# Mutating an antibody Fv against CdiI

The target was the ribonuclease toxin immunity protein CdiI from Eubacteriales.

Target sequence: MRVSEEKEKYLKLYFEYICFLGELEIGAVKQMAQSKGQGAEYISCSFDPEDEDYKEGYVTLLFWKPADDEDTMIFIENSLFYERLLEVCNAHITKNSNDKELLDGYLNQIKKDLKIS

Starting Fv, numbered sequentially along each chain: VH: QVQLPESGPRLVKPSETLSLTCSVSGESSAKVLWSVTWIRQHPGKGLEWIGNILMTGSADYSPSLKTRLTISIDTSKNQFYLRLNSATAADTAVYYCARARHRYTFLGGYYFAIVVWGQGTTVTVSS VL: DIVMTQSPLSLPVTPGEPASISCRSSQSLLSSDGINKLDWYLQKPGQSPQLLIYLASKRFSGVPDRFSGSGSGTYFTLKISRVEAEDVGVYYCMQTYELPFTFGQGTKVEIK

Predicted complex (target, then binder):
Amino acid sequence: MRVSEEKEKYLKLYFEYICFLGELEIGAVKQMAQSKGQGAEYISCSFDPEDEDYKEGYVTLLFWKPADDEDTMIFIENSLFYERLLEVCNAHITKNSNDKELLDGYLNQIKKDLKIS
Amino acid sequence: QVQLPESGPRLVKPSETLSLTCSVSGESSAKVLWSVTWIRQHPGKGLEWIGNILMTGSADYSPSLKTRLTISIDTSKNQFYLRLNSATAADTAVYYCARARHRYTFLGGYYFAIVVWGQGTTVTVSS
Amino acid sequence: DIVMTQSPLSLPVTPGEPASISCRSSQSLLSSDGINKLDWYLQKPGQSPQLLIYLASKRFSGVPDRFSGSGSGTYFTLKISRVEAEDVGVYYCMQTYELPFTFGQGTKVEIK
């Protein structure tokens, strides 16, 4: 699947944001599983149908200044977002096998919420 | 590659203002992911954190220097400034600016690590 | 302010042998997120410091796997499994639990 240069830019930024020097913060994934989204000061994701900015089939990424030069909303296909999330979580599990059961649980809930078979 | 050259006067007279500029260059991700921190090292001694500034302009200062220290930023130039008023011989040190990765956690904490250090500039306060 | 105390202050080593440096804090660095807020830096002779270990045990990119960090709460250890000549310098721990961030006084590692 081809990913636009713009989508790849923001997807990379989002996943860099939920990691610290390449190490995943599990709490971000927990928040996604529990709240259909995750966010902090300037950067967030949402796939909550009750969210004003919800778009069926997509995860919404929001970047407020100064996270970007302008306030930016980007829609990422559910399958693409989940694919990248799975990559990051599996890389974490390889280094931290004790976290496997916990992260797999969060991932299963997120997959269900994103309606991915 | 991130580089952080520091510049400013190497000799400062007592009671005058020590002023340093740190220029940041090299490819980086979004600026919101990092801050600039200032550290100094007195002759023959260890490291002292003296302040930090976010890309928003929000700054934190060491309590020991807080009344004399100003850290500021010009985001259009990627330049970071340190001003230390009323310099004394005790301020003689090598001054480093550095790029730090930071993030508030979702559980009420704060991650911080100093990732790239400048080469340092020696400042002597002497009459 | 949190006081960071390193031991030993001077550590002569023989190449190929292990080395261990400890760092104690005056209060716990384990925050409510379950993460110890302690970093390790190396300042090689004539150079600026460089990051080795962050968040007590995470090795920074490009740092050889002979370096490892461990510990929790108030006591932390940096270990070098097999010291090499390029590992000489002064090692510093730094707490990032609360402002002002504070460093240990340093451990000078040098070849015997």
């Amino acid at each position: 699947m081809r990913v636009s240069e713009e989508k790849e830019k923001y997807l990379k930024l989002y996943f860099e944001y939920i990691c610290f020097l390449g190490e995943l913060e599990i709490g971000a994934v927990k928040q996604m599983a529990q709240s259909k989204g995750q966010g902090a000061e300037y950067i967030s994701c949402s796939f909550d149908p009750e969210d004003e900015d919800y778009k069926e089939g997509y995860v919404t990424l929001l970047f407020w200044k100064p996270a970007d030069d302008e306030d930016t909303m980007i829609f990422i296909e559910n399958s693409l977002f989940y694919e990248r999330l799975l990559e990051v979580c599996n890389a974490h599990i390889t280094k931290n096998s004790n976290d496997k059961e916990l992260l797999d649980g969060y991932l299963n809930q997120i997959k269900k919420d994103l309606k991915i078979s | 590659q991130v580089q952080l050259p520091e510049s400013g006067p190497r000799l400062v007279k007592p009671s005058e203002t020590l002023s340093l500029t740190c220029s940041v260059s090299g490819e980086s991700s979004a600026k919101v992911l990092w801050s600039v921190t200032w550290i100094r090292q007195h002759p023959g001694k260890g490291l002292e954190w003296i302040g930090n500034i976010l890309m928003t302009g929000s700054a934190d200062y060491s309590p020991s220097l807080k009344t004399r220290l100003t850290i500021s930023i010009d985001t259009s130039k990627n330049q970071f400034y340190l001003r230390l008023n009323s310099a004394t011989a005790a301020d003689t040190a090598v001054y480093y600016c550095a790029r730090a990765r930071h993030r508030y956690t979702f559980l009420g904490g704060y991650y911080f690590a100093i990732v790239v250090w400048g080469q340092g500039t020696t400042v002597t306060v002497s009459s | 302010d949190i006081v960071m105390t390193q031991s030993p202050l001077s550590l002569p080593v023989t190449p190929g042998e292990p080395a261990s440096i400890s760092c104690r804090s005056s209060q716990s660095l384990l925050s409510s997120d379950g993460i110890n807020k302690l970093d390790w830096y190396l300042q090689k002779p004539g150079q600026s410091p460089q990051l080795l270990i962050y968040l007590a045990s995470k090795r920074f990119s490009g740092v050889p796997d002979r370096f490892s960090g461990s510990g929790s709460g108030t006591y932390f250890t940096l270990k070098i499994s097999r010291v090499e000549a390029e590992d000489v310098g002064v090692y510093y721990c730094m707490q990032t639990y609360e402002l002002p961030f504070t460093f240990g006084q340093g451990t000078k590692v040098e070849i015997k």

All structures and effects on binding were computed, not measured.

## Trial 1: heavy-chain A30->L + L107->N

Swapping in heavy-chain A30->L + L107->N gave a stronger predicted binder than the starting design. In CDR-H1, alanine had touched only target L13, whereas leucine also reached I43 and F63, plausibly filling a hydrophobic patch. N107 in CDR-H3 merely grazed target E25. This variant became the current lead.

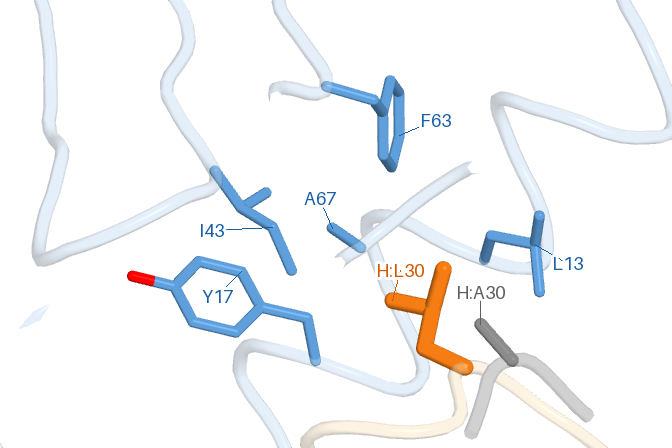
Heavy-chain A30->L near target L13, I43 and F63, with the old side chain gray, the new one orange and target residues blue. In every panel, a dashed line is a polar contact in that particular model; some don't hold up in repeat predictions, and the text doesn't count them.

## Trial 2: heavy-chain R103->Q + A113->V

Against the current lead, heavy-chain R103->Q + A113->V was predicted to be stronger. Glutamine kept the hydrogen bond to the target Y17 backbone, traded I18 for F20 and gave up a salt bridge to E25, which now hydrogen-bonded to heavy-chain Y111. Valine extended its position's packing from target F20 to L21. Both mutations were carried forward.

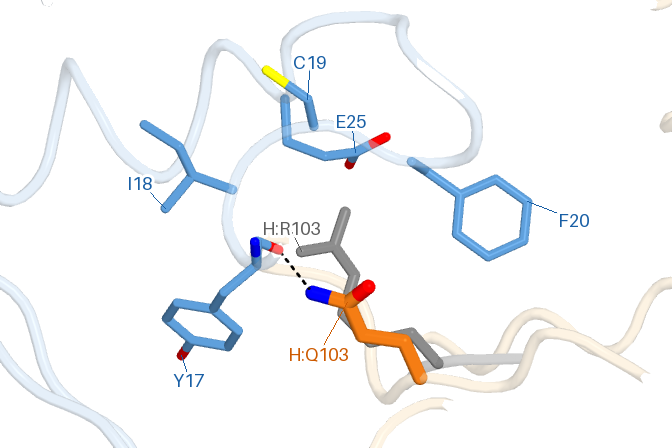
Heavy-chain R103->Q with target Y17, I18, F20 and E25.

## Trial 3: heavy-chain S29->G + V113->A

Evaluated next, heavy-chain S29->G + V113->A bound about as strongly as the current lead in the model. Position 29 made only glancing contact either way. Alanine loosened the packing against target F20 and L21, but light-chain L55 and Y54 gained contacts there, perhaps compensating. The lead was unchanged.

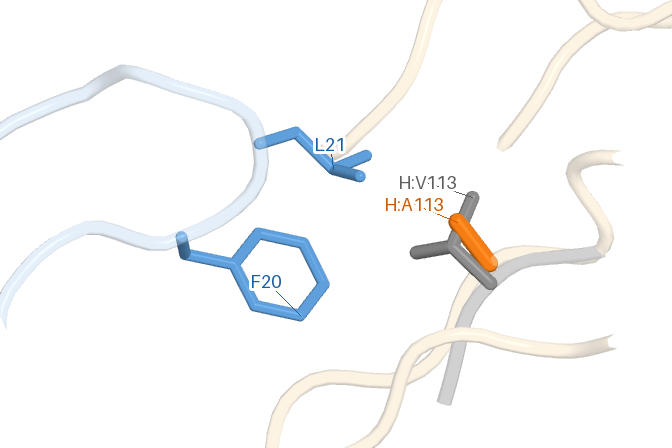
Heavy-chain V113->A with target F20 and L21.

## Trial 4: heavy-chain Q103->L + N107->R

The heavy-chain Q103->L + N107->R variant was expected to bind far less tightly than the current lead. Leucine could not make the hydrogen bond to the target Y17 backbone, and arginine brought positive charge near target K30. Heavy-chain F106 also lost target Y17, I18 and E25. Either mutation could have unsettled the loop.

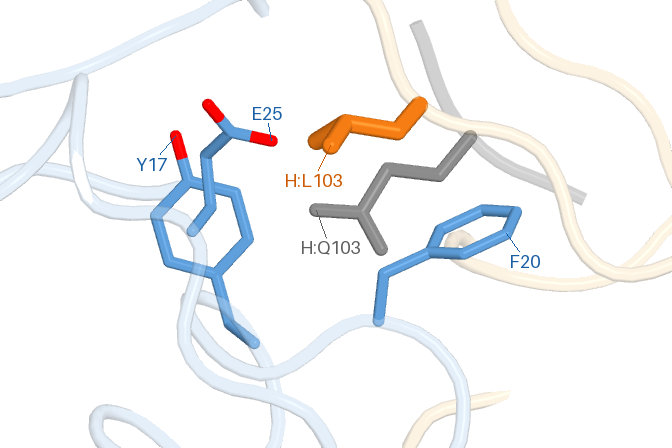
Heavy-chain Q103->L with target Y17, F20 and E25.

## Trial 5: heavy-chain R101->L + light-chain L55->A

With heavy-chain R101->L + light-chain L55->A, predicted binding was much poorer. Leucine in CDR-H3 still packed against target F20 and L21 but lacked arginine's hydrogen bonds to the E16 and C19 backbone. Heavy-chain Y111 also let go of target E25. The light-chain mutation removed only a faint contact with F20, making arginine the likelier loss.

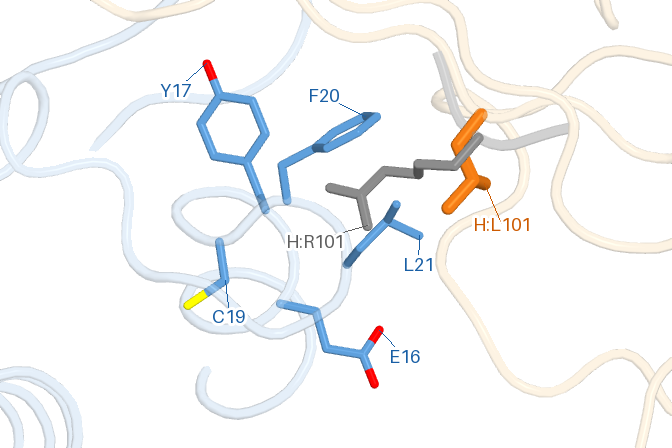
Heavy-chain R101->L with target E16, C19, F20 and L21.

## Trial 6: heavy-chain F106->W + light-chain L55->N

Introducing heavy-chain F106->W + light-chain L55->N left a weaker predicted binder. Phenylalanine had nestled among target Y17, I18, E25, G27, A28 and Q38. Tryptophan retained only G27, suggesting it was too bulky for that site. Light-chain N55 made no lasting contact, and heavy-chain R101 lost its bond to target E16.

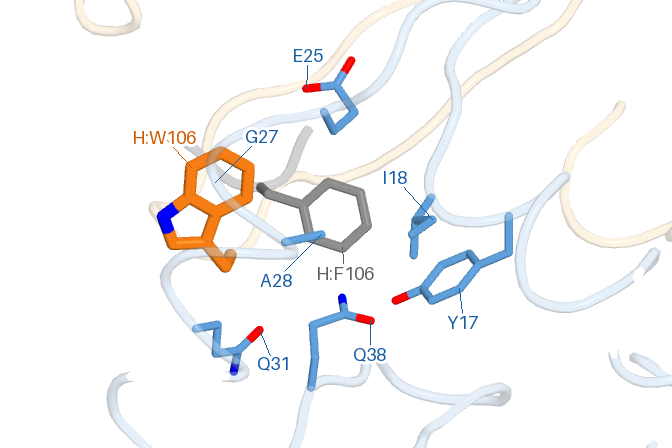
Heavy-chain F106->W with target Y17, I18, E25, G27 and A28.

## Trial 7: heavy-chain S29->G + T105->S

Relative to the current lead, heavy-chain S29->G + T105->S came out stronger in the prediction. Both positions only skimmed the target before and after, although light-chain L55 gained packing against target F20. The contacts did not clearly explain the improvement. This variant became the current lead.

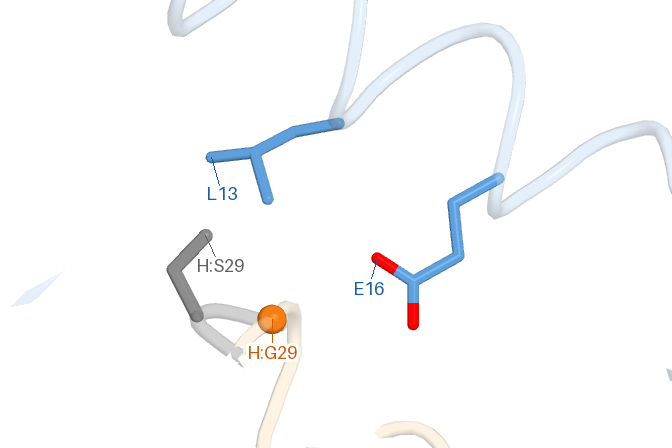
Heavy-chain S29->G with target L13 and E16.

## Trial 8: heavy-chain L30->V + R101->V

On evaluation, heavy-chain L30->V + R101->V was modelled as binding far more weakly than the current lead. The shorter V30 kept target L13 and I43 but no longer reached F63 or A67. V101 preserved packing on target F20 and L21 without the hydrogen bond to E16, again suggesting that hydrophobic contact could not replace arginine.

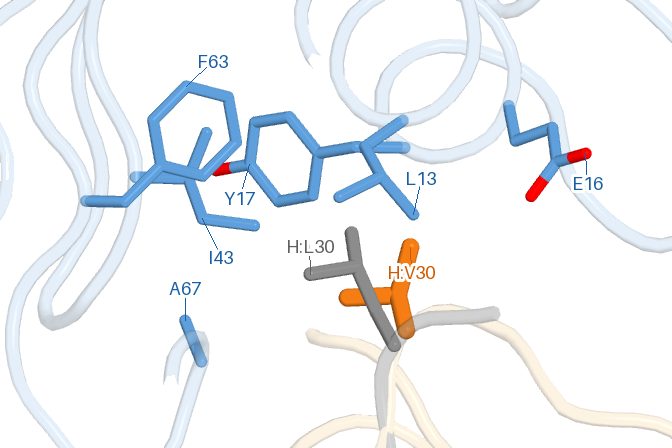
Heavy-chain L30->V with target L13, I43, F63 and A67.

## Trial 9: heavy-chain L30->V + F106->Y

The heavy-chain L30->V + F106->Y variant was predicted to hold the target less tightly. V30 again missed target F63 and A67, though its backbone bonded to E16. Tyrosine formed hydrogen bonds to target Y17 and Q38 but lost I18 packing and a backbone bond with Q31. The new polar contacts apparently did not repay the losses.

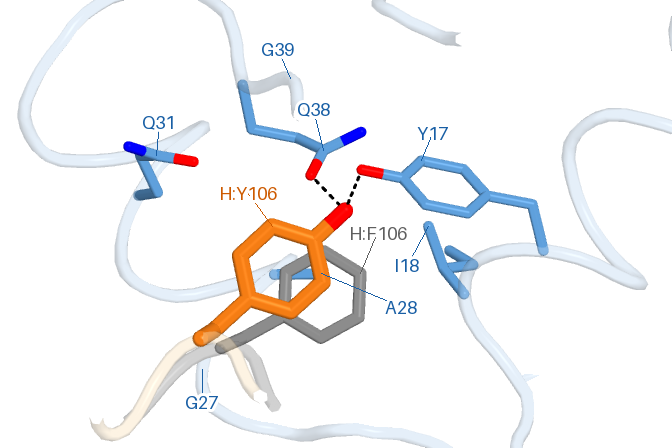
Heavy-chain F106->Y with target Y17, I18, Q31 and Q38.

## Trial 10: heavy-chain L30->I + light-chain Y54->R

Once heavy-chain L30->I + light-chain Y54->R was made, computed binding was far poorer. Isoleucine exchanged target F63 for Y17. In the light-chain framework, arginine gained a salt bridge to target E23 and a hydrogen bond to the L21 backbone, but both it and neighbouring L55 lost F20. Covering that aromatic ring may have mattered more than pairing charges.

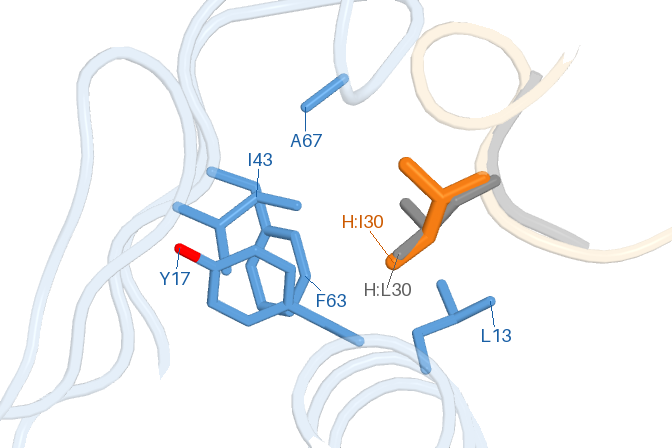
Heavy-chain L30->I with target L13, Y17, I43 and F63.

## Trial 11: heavy-chain L30->T + Y111->D

Substituting heavy-chain L30->T + Y111->D produced a weaker predicted binder. The small, polar threonine left target L13, I43 and F63, keeping A67 and adding a backbone bond to E16. Aspartate in CDR-H3 still touched target F20 but replaced tyrosine's hydrogen bond to E25 with a probably repulsive pairing of negative charges.

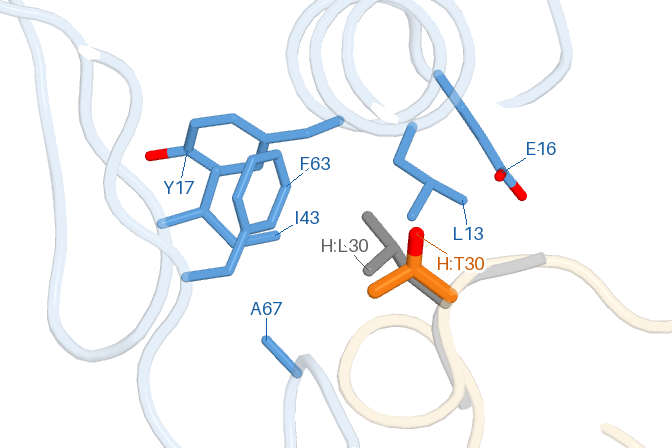
Heavy-chain L30->T with target L13, I43, F63 and A67.

## Trial 12: heavy-chain R101->M + F106->E

Compared with the current lead, heavy-chain R101->M + F106->E was computed to be far weaker. Methionine packed against target F20 and L21 but offered no hydrogen bond to E16. Glutamate touched target G27, A28 and Q31 while abandoning Y17, I18 and E25, a largely nonpolar site with an acidic edge that probably disfavored its charge.

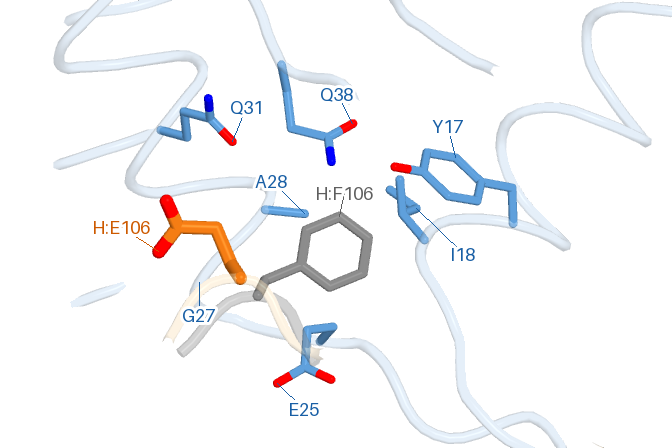
Heavy-chain F106->E with target Y17, I18, E25 and G27.

## Trial 13: heavy-chain L33->Y + F106->W

When evaluated, heavy-chain L33->Y + F106->W bound more weakly than the current lead in the model. Y33 in CDR-H1 kept target Y17 and added I43. Tryptophan, however, again touched only target G27. Its similar behaviour with two different partner mutations pointed to a poor fit at position 106.

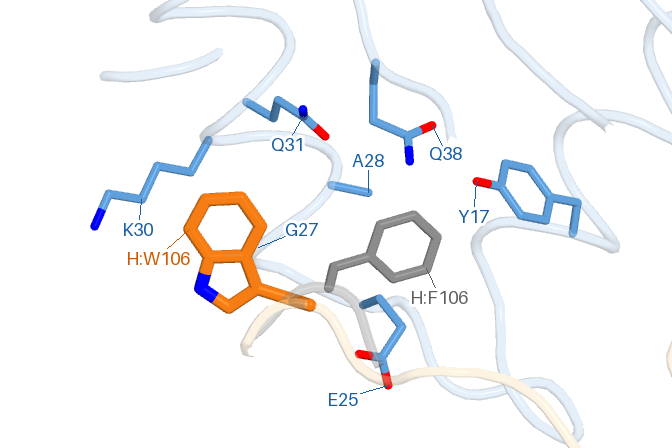
Heavy-chain F106->W with target Y17, E25, G27 and A28.

## Trial 14: heavy-chain Q103->L + F106->I

The heavy-chain Q103->L + F106->I variant was expected to bind much less tightly. L103 touched target Y17 but lost the hydrogen bond to its backbone and the contact with F20. I106 reached only target G27, so hydrophobicity without a flat ring seemed insufficient. Heavy-chain Y111 also disengaged from target E25.

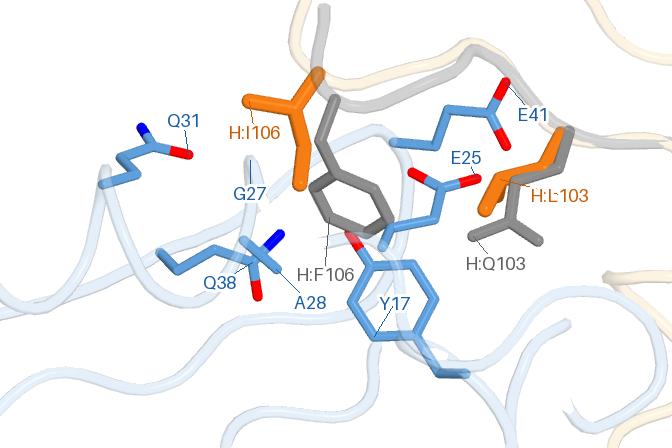
Heavy-chain F106->I + Q103->L with target Y17, E25, G27 and A28.

## Trial 15: heavy-chain L30->V + S105->F

With heavy-chain L30->V + S105->F in place, predicted binding was poorer. Valine lost target I43 and F63. F105 gained packing on target F20 and E25, but adjacent heavy-chain F106 lost Y17, I18 and E25, as though the added ring had displaced it.

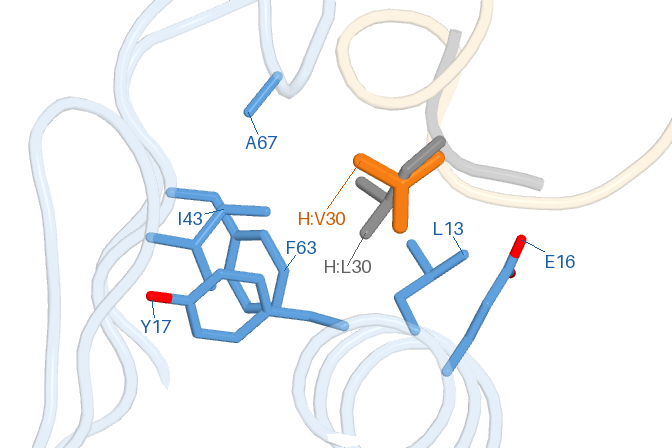
Heavy-chain L30->V with target L13, I43, F63 and A67.

## Trial 16: heavy-chain V32->L + V113->A

Swapping in heavy-chain V32->L + V113->A yielded a weaker predicted binder. L32 in CDR-H1 kept target Y42 and A67 but traded P66 for I43, while A113 lost L21. Because V113->A had been tolerated alongside S29->G, the longer side chain at 32 was the likelier cause, though it was not isolated.

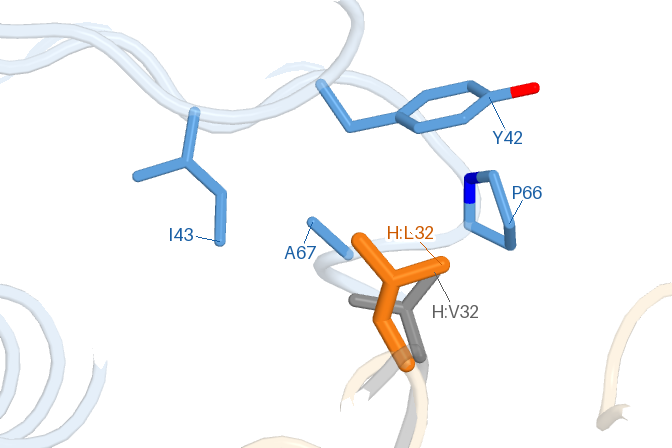
Heavy-chain V32->L with target Y42, I43, P66 and A67.

## Trial 17: heavy-chain L33->I + R101->Y

Set against the current lead, heavy-chain L33->I + R101->Y was predicted to be far weaker. Isoleucine shifted from target Y17 to E16, and heavy-chain L30 lost target F63. Tyrosine kept target F20 and L21 and hydrogen-bonded to the C19 backbone instead of E16. A neutral donor thus seemed no substitute for arginine.

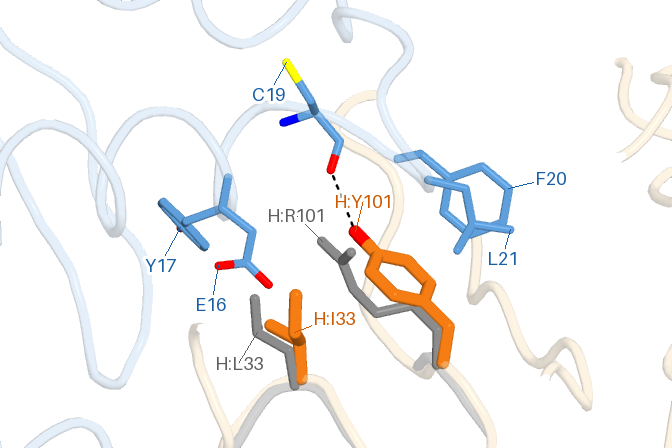
Heavy-chain R101->Y + L33->I with target E16, Y17, C19 and F20.

## The final design and what the target wanted

The best design came from trial 7 and was predicted to bind far better than the start, with a confidently modelled interface. It carried heavy-chain S29->G + A30->L + R103->Q + T105->S + L107->N + A113->V.

Final sequence: VH: QVQLPESGPRLVKPSETLSLTCSVSGESGLKVLWSVTWIRQHPGKGLEWIGNILMTGSADYSPSLKTRLTISIDTSKNQFYLRLNSATAADTAVYYCARARHQYSFNGGYYFVIVVWGQGTTVTVSS VL: DIVMTQSPLSLPVTPGEPASISCRSSQSLLSSDGINKLDWYLQKPGQSPQLLIYLASKRFSGVPDRFSGSGSGTYFTLKISRVEAEDVGVYYCMQTYELPFTFGQGTKVEIK

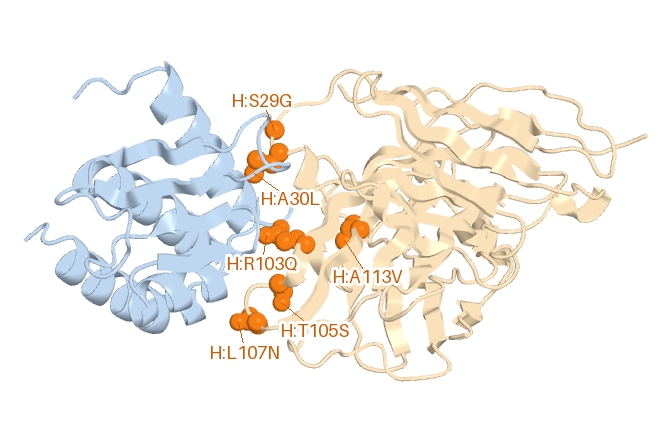
The final complex, with the target pale blue, the binder pale orange and side chains that differ from the start as orange spheres.

Because mutations came in pairs, individual preferences remained inferences. In CDR-H1, the predictions favored leucine at heavy-chain 30, long enough to span target L13, I43, F63 and A67, and compact valine at 32 against Y42 and P66.

In CDR-H3, they favored hydrogen-bond donors facing the target backbone: arginine at 101 for E16 and glutamine at 103 for Y17. Every variant lacking R101 or carrying L103 scored far worse. Position 106 suited phenylalanine, lying among target Y17, I18, G27 and A28, over larger, branched or more polar residues. Heavy-chain Y111 supplied a neutral donor to target E25 and, with heavy-chain V113 and V115 and light-chain Y54 and L55, covered target F20 and L21.

The predictions argued against negative charge near target E25, positive charge near K30, bulk at heavy-chain 105, and giving up nonpolar packing for new polar contacts.